Biochemist: The target is a bacterial phage tail protein: MKSGDIRECSINNRLFDVVTGSDVTFRTSGYQNETEATGNGGIHVTQRRKLGGFDGLPVLLDHDRGDLEFLQAAADSGDKVPCYLTLVDGTTYRGDLVIVDVLDANTGTGQVEITASGPKFEQI

The starting minibinder is: SEEEEEVEALIQQYRKEFGDDDVFFQYFEDRYYEIRQMRNAKGRRRQLRRLRRLLRRRMRRIRAAQ

Structure prediction before any mutation:
């Protein structure tokens, strides 16, 4: 799946601006057939359940709102939280996702990269 | 590659020690499969190193909670 530009993201009912120009991978949930070449030149076909969500979504933080602490608390809980992605064309995807990672929280920068995943993440 | 072998070993270890029924494990498996399909070797290696870090961190957190 090829990503488009993402305008904004909601995580646990808080809205975050998304850094544009990044080629961010996001996935809808479902099933997908995958082929893999084996070491003997054969083909292996697997049907796998695919989790939905996003990887490495760069969001801008407002430290006065405690955004870093908010995101880290969601990640530490291990609970699914409501999330939305809205693309620049207005298309929106929604699901309850576990926050897998909040990367670069230690730098004190104005942005972090968020990874979230769950069994259902669909266009609405 | 060496990173692929290491990640595969960690996934197998995770399954053996903790089972495969949680969203974290399912994410790790799905993500590994996707990373292996990446055409850009530099990007693929970077994503493998990230996945290794996430696996190790998750396994540490589970062990600490026991």
């Amino acid at each position: 799946m090829k990503s488009g530009d993402i305008r904004e993201c909601s995580i646990n009912n808080r809205l975050f601006d998304v850094v544009t120009g990044s080629d961010v991978t996001f996935r809808t949930s479902g099933y997908q057939n995958e082929t893999e070449a084996t070491g003997n030149g054969g083909i292996h076909v697997t049907q796998r359940r695919k989790l939905g969500g996003f990887d490495g979504l760069p969001v801008l933080l407002d430290h006065d709102r405690g955004d870093l602490e908010f995101l880290q608390a969601a990640a530490d809980s291990g609970d699914k939280v409501p999330c939305y992605l809205t693309l620049v064309d207005g298309t929106t995807y929604r699901g309850d996702l576990v926050i897998v990672d909040v990367l670069d929280a230690n730098t004190g920068t104005g942005q972090v990269e968020i990874t979230a995943s769950g069994p259902k993440f669909e266009q609405i | 590659s060496e990173e692929e072998e290491e990640v595969e070993a960690l996934i197998q270890q995770y399954r053996k020690e903790f089972g495969d029924d949680d969203v974290f494990f399912q994410y790790f498996e799905d993500r590994y499969y996707e990373i292996r399909q990446m055409r850009n070797a530099k990007g693929r290696r970077r994503q493998l190193r990230r996945l290794r870090r996430l696996l190790r961190r998750r396994m540490r957190r589970i062990r600490a909670a026991q």

Structural biologist: All structures and outcomes here are computed rather than measured, with each effect drawn from comparing predicted interfaces.

Biochemist: What does Asp30Gln do? In the binder's second helix, Asp30 hydrogen-bonds to the backbone of target Leu51.

Structural biologist: The mutant is predicted to bind better and becomes the working design. Gln30 keeps the hydrogen bond and also rests against Leu51, so a longer, neutral side chain probably suits this hydrophobic neighbour. Elsewhere, binder Tyr33 loses contact with target Glu34, and binder Arg50 its salt bridge to target Asp55.

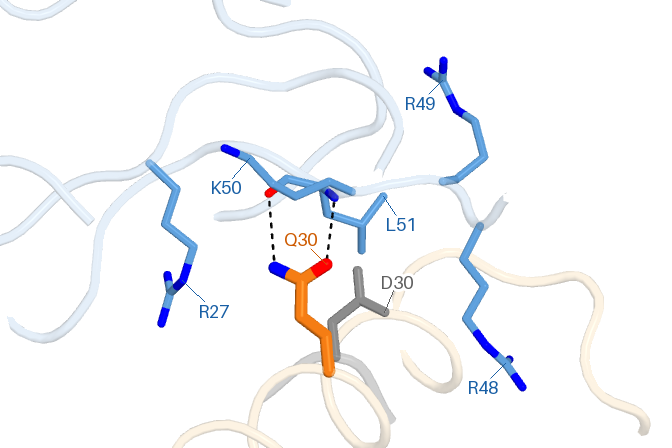
Asp30Gln, with the old side chain gray, the new one orange and target residues, including Lys50 and Leu51, blue. These views use one predicted model apiece and draw its polar contacts as dashes; the text counts only contacts that most of the models share.

Biochemist: And Gln26Met/Arg31His/Arg50Pro? Gln26 touches target Leu51, Arg31 lies near the like-charged target Arg27, and Arg50, in the third helix, now pairs with target Asp101 and hydrogen-bonds to target Thr115.

Structural biologist: That is a large predicted loss. The binder cannot be placed reliably on the target. Proline may disrupt the helix as well as removing arginine's contacts, but the three effects can't be separated.

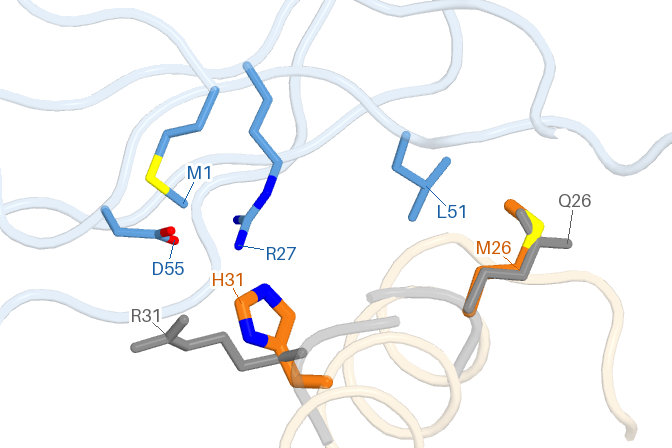
Arg31His and Gln26Met, with target Arg27, Leu51 and Asp55.

Biochemist: Leu54, in the binder's third helix, lies against target Asp101. What happens with Leu54Glu?

Structural biologist: It is predicted to bind far worse, and no dependable binding arrangement emerges. The likely trouble is a negative charge placed beside the negative Asp101, where a nonpolar side chain used to fit.

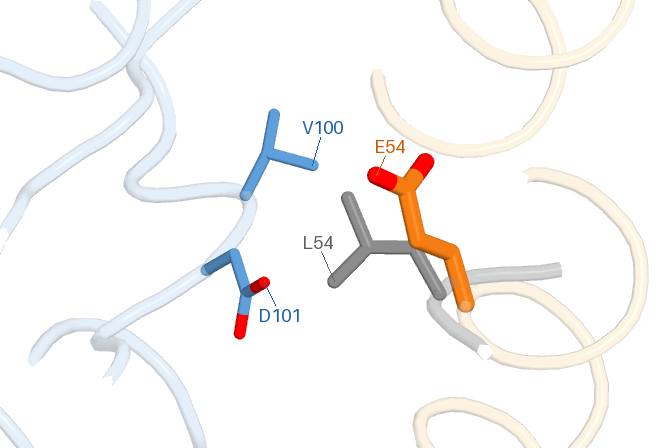
Leu54Glu beside target Val100 and Asp101.

Biochemist: What about Ala65Arg, near the end of that helix? The alanine has no consistent contact with the target.

Structural biologist: Predicted binding is essentially unchanged, so the working design stays. Arg65 hydrogen-bonds to the backbones of target Asp76 and Ser77, but such peripheral bonds may do little more than replace bonds to water.

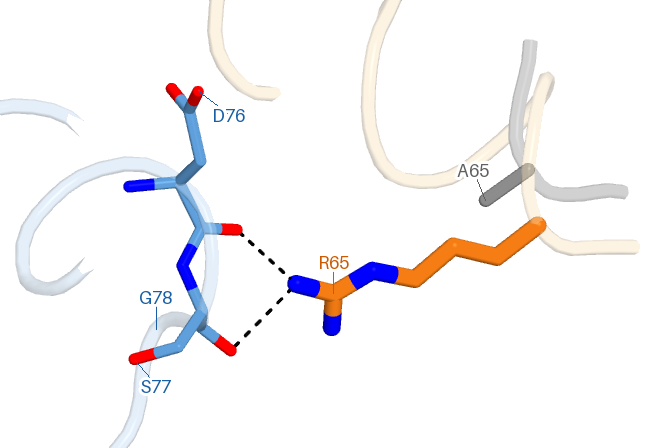
Ala65Arg with target Asp76, Ser77 and Gly78.

Biochemist: Tyr27, in the binder's second helix, hydrogen-bonds to target Asp55 and lies across the target's strands at Asp55, Val100, Thr115 and Ser117. How does Tyr27Gln fare?

Structural biologist: The predicted loss is large, and the binder's position becomes uncertain. Glutamine can form hydrogen bonds, but it presumably lacks the reach and the broad ring needed to cover this surface.

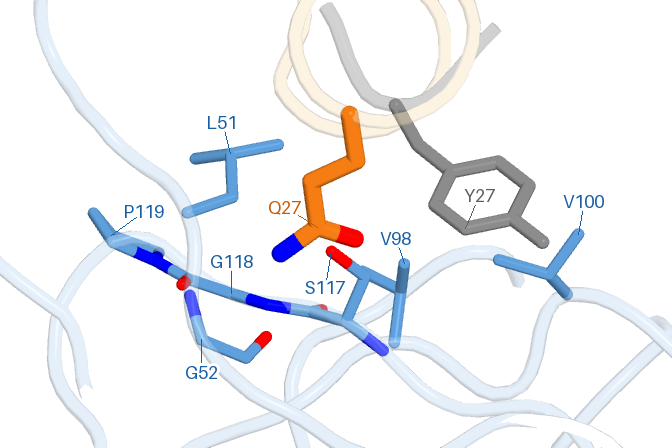
Tyr27Gln laid onto the earlier design's pose, with target Val98, Val100 and Ser117.

Biochemist: And Gln30Leu, replacing the glutamine that touches target Leu51 and bonds to its backbone?

Structural biologist: This mutant is predicted to bind worse, so Gln30 stays. There is no trustworthy pose to inspect, but leucine's side chain cannot hydrogen-bond, which suggests that hydrophobic contact alone is not enough here.

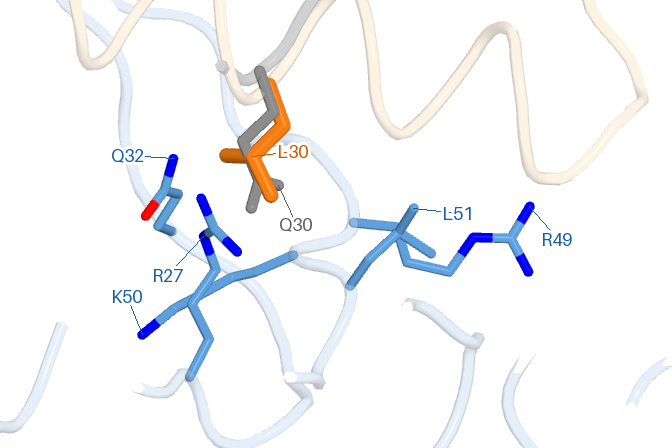
Gln30Leu with target Arg49, Lys50 and Leu51.

Biochemist: What of Phe24Pro/Ile62Leu/Ala65Arg? Phe24, early in the second helix, touches target Gly78 and Val98, while the other two make no lasting contact.

Structural biologist: It brings a predicted gain, and all three mutations enter the working design. Pro24 sits against target Val98 and Val100, Arg65 bonds to the backbone of target Asp76, and Leu62 finds no regular partner. Binder Val23, Phe28 and Gln30 gain contacts with target Ser117, Val100 and Lys50, respectively. Proline is often tolerated in a helix's first turn and may let this one settle closer. Ala65Arg alone was neutral, but neither of the other mutations is isolated.

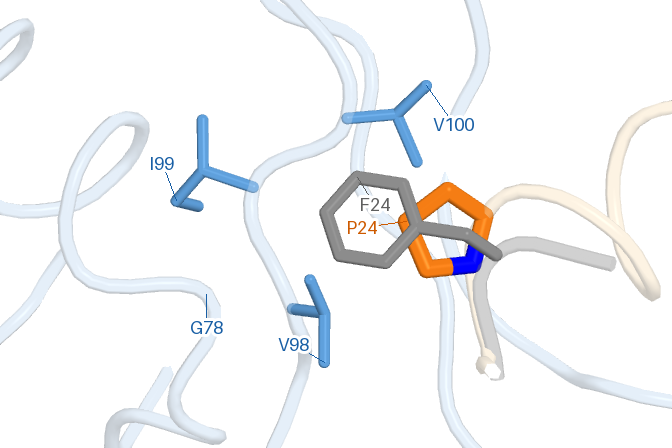
Phe24Pro with target Gly78, Val98 and Val100.

Biochemist: Leu54His/Arg61Ile/Arg65Pro changes the third helix. Leu54 touches target Asp101, Arg61 forms a salt bridge with target Asp76, and Arg65 bonds to the backbone of Asp76. What follows?

Structural biologist: A large predicted loss, with no convincing placement of the binder. Both arginine links to Asp76 are removed, which could explain it, although the more polar histidine or a helix-distorting proline may contribute.

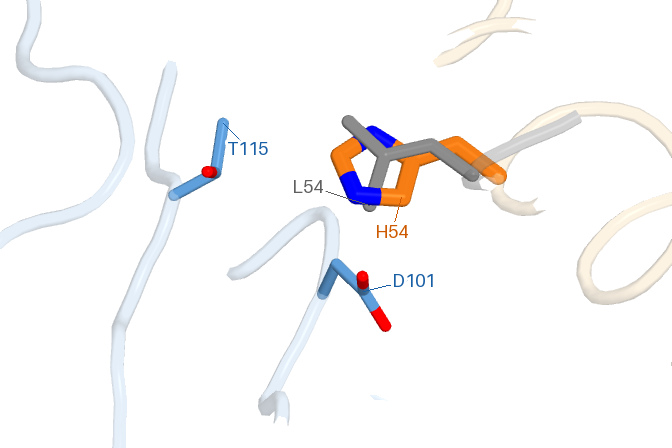
Leu54His with target Asp101 and Thr115.

Biochemist: How about Tyr27Arg/Glu34Met/Arg57Asp? Tyr27 covers the target's strands, and binder Glu34 pairs with target Arg27. Arg57 pairs with target Asp101, touches target Leu103 and bonds to the backbone of target Val102.

Structural biologist: The mutant is predicted to bind much worse, and its pose is unresolved. Losing the aromatic ring, removing a salt bridge and putting a negative charge opposite Asp101 are all plausible causes.

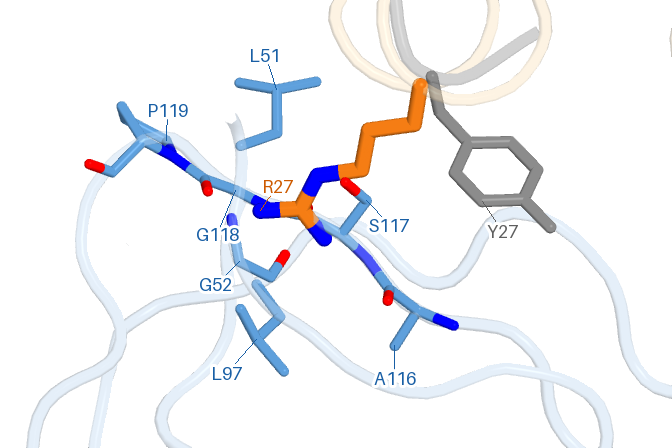
Tyr27Arg laid onto the earlier design's pose, with target Leu51, Ser117 and Pro119.

Biochemist: Binder Tyr33, in the second helix, currently has no stable target contact. What does Tyr33Glu do?

Structural biologist: The prediction comes out about level, and the mutation is not kept. Glu33 has no firm partner either, which probably explains the indifference, although binder Glu34 now touches target Met1.

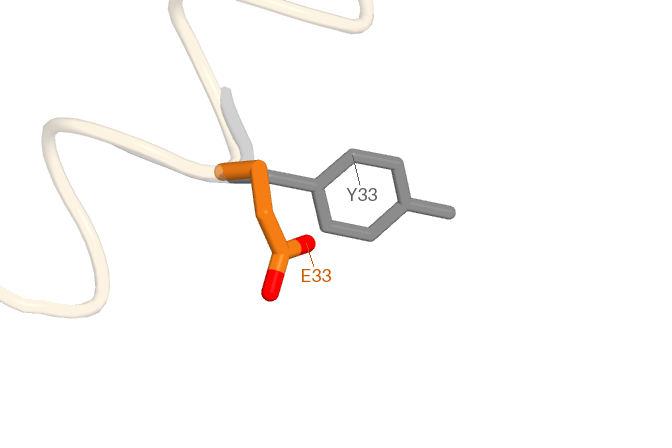
Tyr33Glu, with no target residue near enough to be drawn.

Biochemist: And Val23Tyr/Tyr27Val/Arg50Lys? Val23 touches target Val98 and Ser117, Tyr27 holds its strand contacts, and Arg50 now pairs with target Glu113.

Structural biologist: Predicted binding falls steeply, leaving no reliable complex. Valine supplies neither the ring nor the hydroxyl of Tyr27, consistent with the Tyr27Gln result. Extra bulk at position 23 may also hurt, but no single mutation can be blamed.

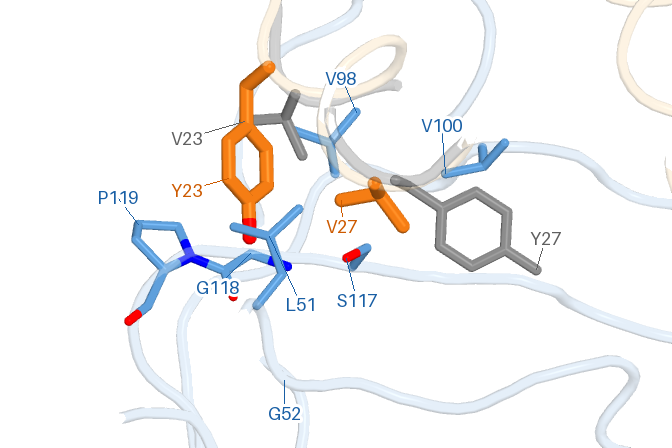
Tyr27Val and Val23Tyr laid onto the earlier design's pose, with target Val98, Val100 and Ser117.

Biochemist: What about Leu54Met, at the leucine resting on target Asp101?

Structural biologist: This one is predicted to bind better and becomes the working design. Met54 keeps that contact and also reaches target Thr115. Binder Arg57 gives up its packing against Asp101 and its bond to target Val102, but retains its salt bridge. Methionine's flexible chain probably fills the space better without bringing glutamate's charge.

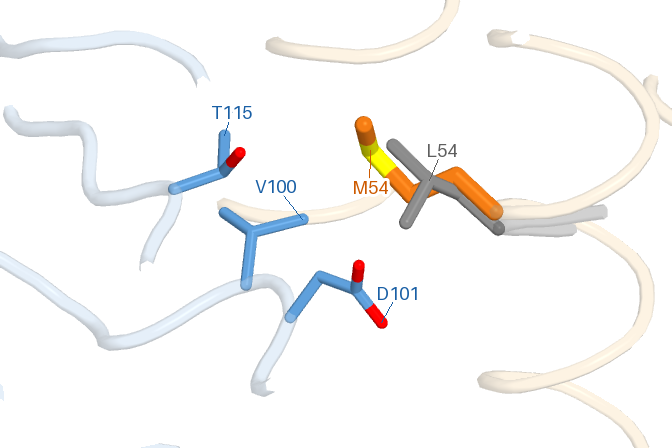
Leu54Met with target Val100, Asp101 and Thr115.

Biochemist: Glu34Leu/Arg57Lys/Arg61Glu alters residues that form salt bridges with target Arg27, Asp101 and Asp76, respectively. Arg57 also touches target Leu103, and Arg61 target Gln72. How does it do?

Structural biologist: There is a large predicted loss, and the binder has no well-defined position. Leu34 cannot form a salt bridge, Glu61 would probably repel Asp76, and Lys57 keeps the charge with less reach. Their individual shares are unknown.

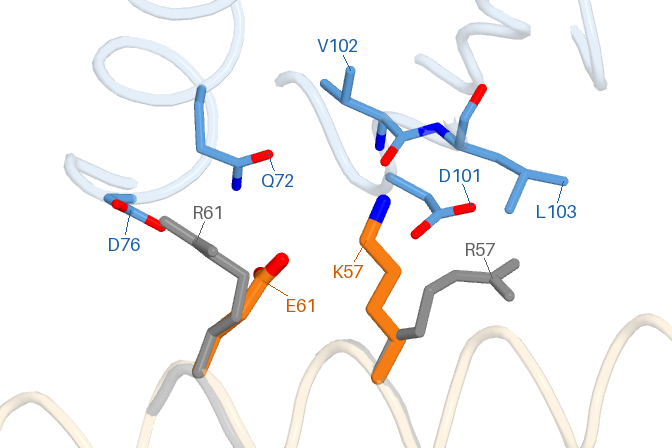
Arg61Glu and Arg57Lys laid onto the earlier design's pose, with target Gln72, Asp76, Asp101 and Leu103.

Biochemist: And Arg15Ala/Tyr33Glu/Gln47Glu? Arg15, in the first helix, and Gln47, in the third, lack persistent target contacts, while Tyr33 again touches target Glu34.

Structural biologist: Together they give a predicted gain, and all are carried forward. None of the new side chains engages the target consistently. Binder Arg31 gains a salt bridge to target Asp55, though binder Glu34 also comes near that like charge. The effect may be indirect, perhaps through the binder's reduced positive charge, but the contacts don't settle it. Tyr33Glu alone was neutral in an earlier design.

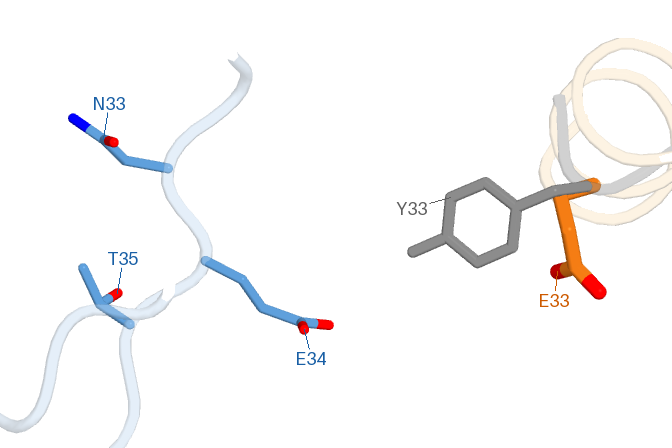
Tyr33Glu with target Asn33, Glu34 and Thr35.

Biochemist: Binder Glu34 now touches target Met1, pairs with target Arg27 and sits near target Asp55. What comes of Glu34Gln?

Structural biologist: It is predicted to bind worse. Gln34 only grazes Met1 and Arg27, and binder Arg31 loses its bridge to Asp55, although binder Gln30 gains a bond to the backbone of target Arg49. Since glutamine is similar in size, the charge seems to be what matters, with attraction to Arg27 outweighing repulsion from Asp55.

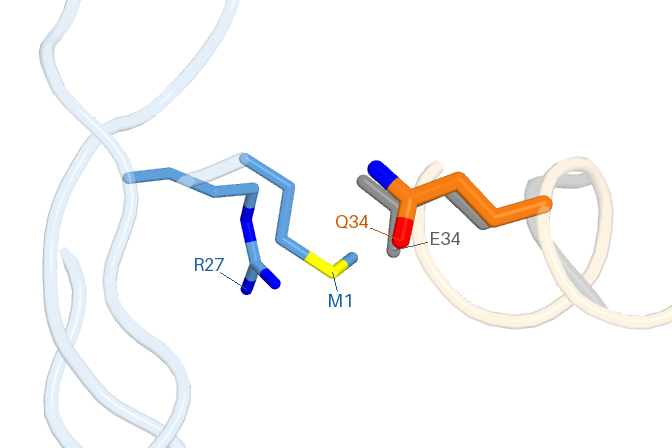
Glu34Gln with target Met1 and Arg27.

Biochemist: How does Val23Leu fare? The valine sits early in the second helix, against target Val98 and Ser117.

Structural biologist: The result is a predicted loss. Leu23 keeps Val98 and reaches target Lys80 and Pro119, but loses Ser117. The compact valine probably lets the helix sit more snugly on the strands.

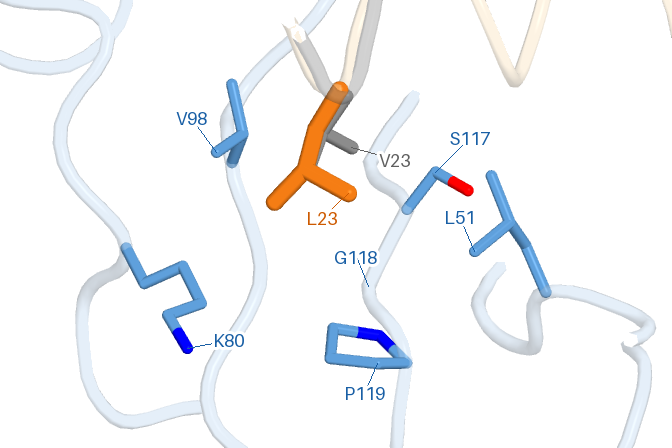
Val23Leu with target Lys80, Val98, Ser117 and Pro119.

Biochemist: What about Arg61Trp, where the arginine touches target Gln72 and pairs with target Asp76?

Structural biologist: That mutant is predicted to bind far worse. Trp61 leans on Asp76 but cannot pair with its charge. Binder Val23, Pro24 and Met54 lose contact with target Ser117, Val100 and Thr115, respectively, suggesting a shift across the interface. A new salt bridge from binder Arg53 to target Asp101 does not compensate.

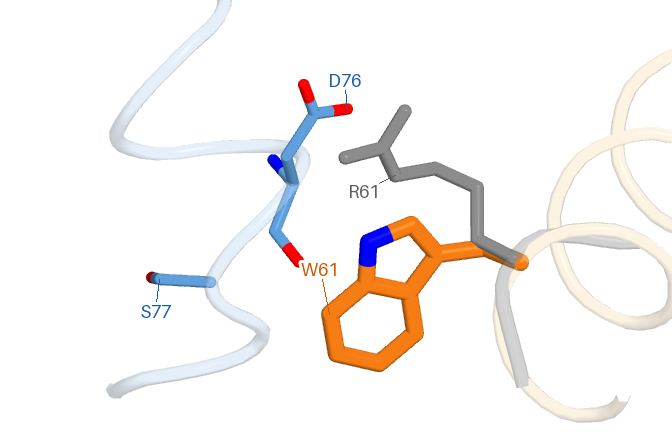
Arg61Trp, with the old binder laid onto the new pose, beside target Asp76 and Ser77.

Biochemist: And Val23Trp, at the valine touching target Val98 and Ser117?

Structural biologist: It gives a large predicted loss. Trp23 touches target Arg49, Leu51, Lys80, Val98 and Pro119, but like leucine it loses Ser117. Bulk here probably prevents close seating, however widely the side chain reaches.

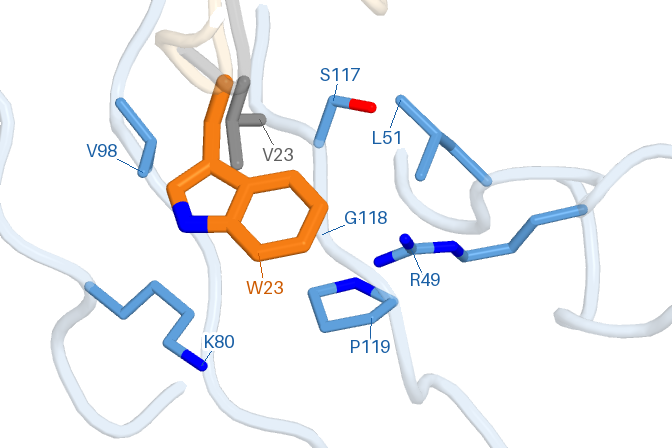
Val23Trp with target Arg49, Leu51, Lys80, Val98 and Pro119.

Biochemist: Which design is best overall?

Structural biologist: The one carrying Arg15Ala/Phe24Pro/Asp30Gln/Tyr33Glu/Gln47Glu/Leu54Met/Ile62Leu/Ala65Arg. It is predicted to bind far better than the start, with a confidently modelled interface. Its sequence is: SEEEEEVEALIQQYAKEFGDDDVPFQYFEQRYEEIRQMRNAKGRRRELRRLRRMLRRRMRRLRARQ

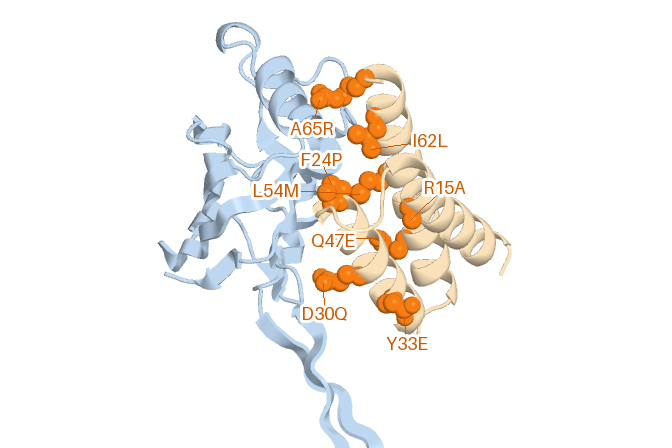
The final complex, with the target pale blue, the binder pale orange and side chains that differ from the start as orange spheres.

Biochemist: So what does this target want from a binder?

Structural biologist: The predictions favor a second helix seated closely on the target's strands. Binder Tyr27 is central, bonding to target Asp55 and covering target Val100, Thr115 and Ser117. Beside it, a small Val23 suits the surface at target Val98 and Ser117, and Pro24 fits too, though its own contribution is unresolved. Binder position 30 favors glutamine, which both touches and hydrogen-bonds to target Leu51, while position 34 favors a negative charge facing target Arg27.

On the third helix, they favor a flexible, nonpolar Met54 against target Asp101 and Thr115, and a positive Arg61 facing target Asp76. Binder Arg57 opposite Asp101 also appears useful, though it is only ever changed alongside other residues. The things to avoid are replacing Tyr27, enlarging Val23, placing acidic side chains against target Asp101 or Asp76, removing the charges of binder Glu34 or Arg61 and, probably, putting proline within the third helix.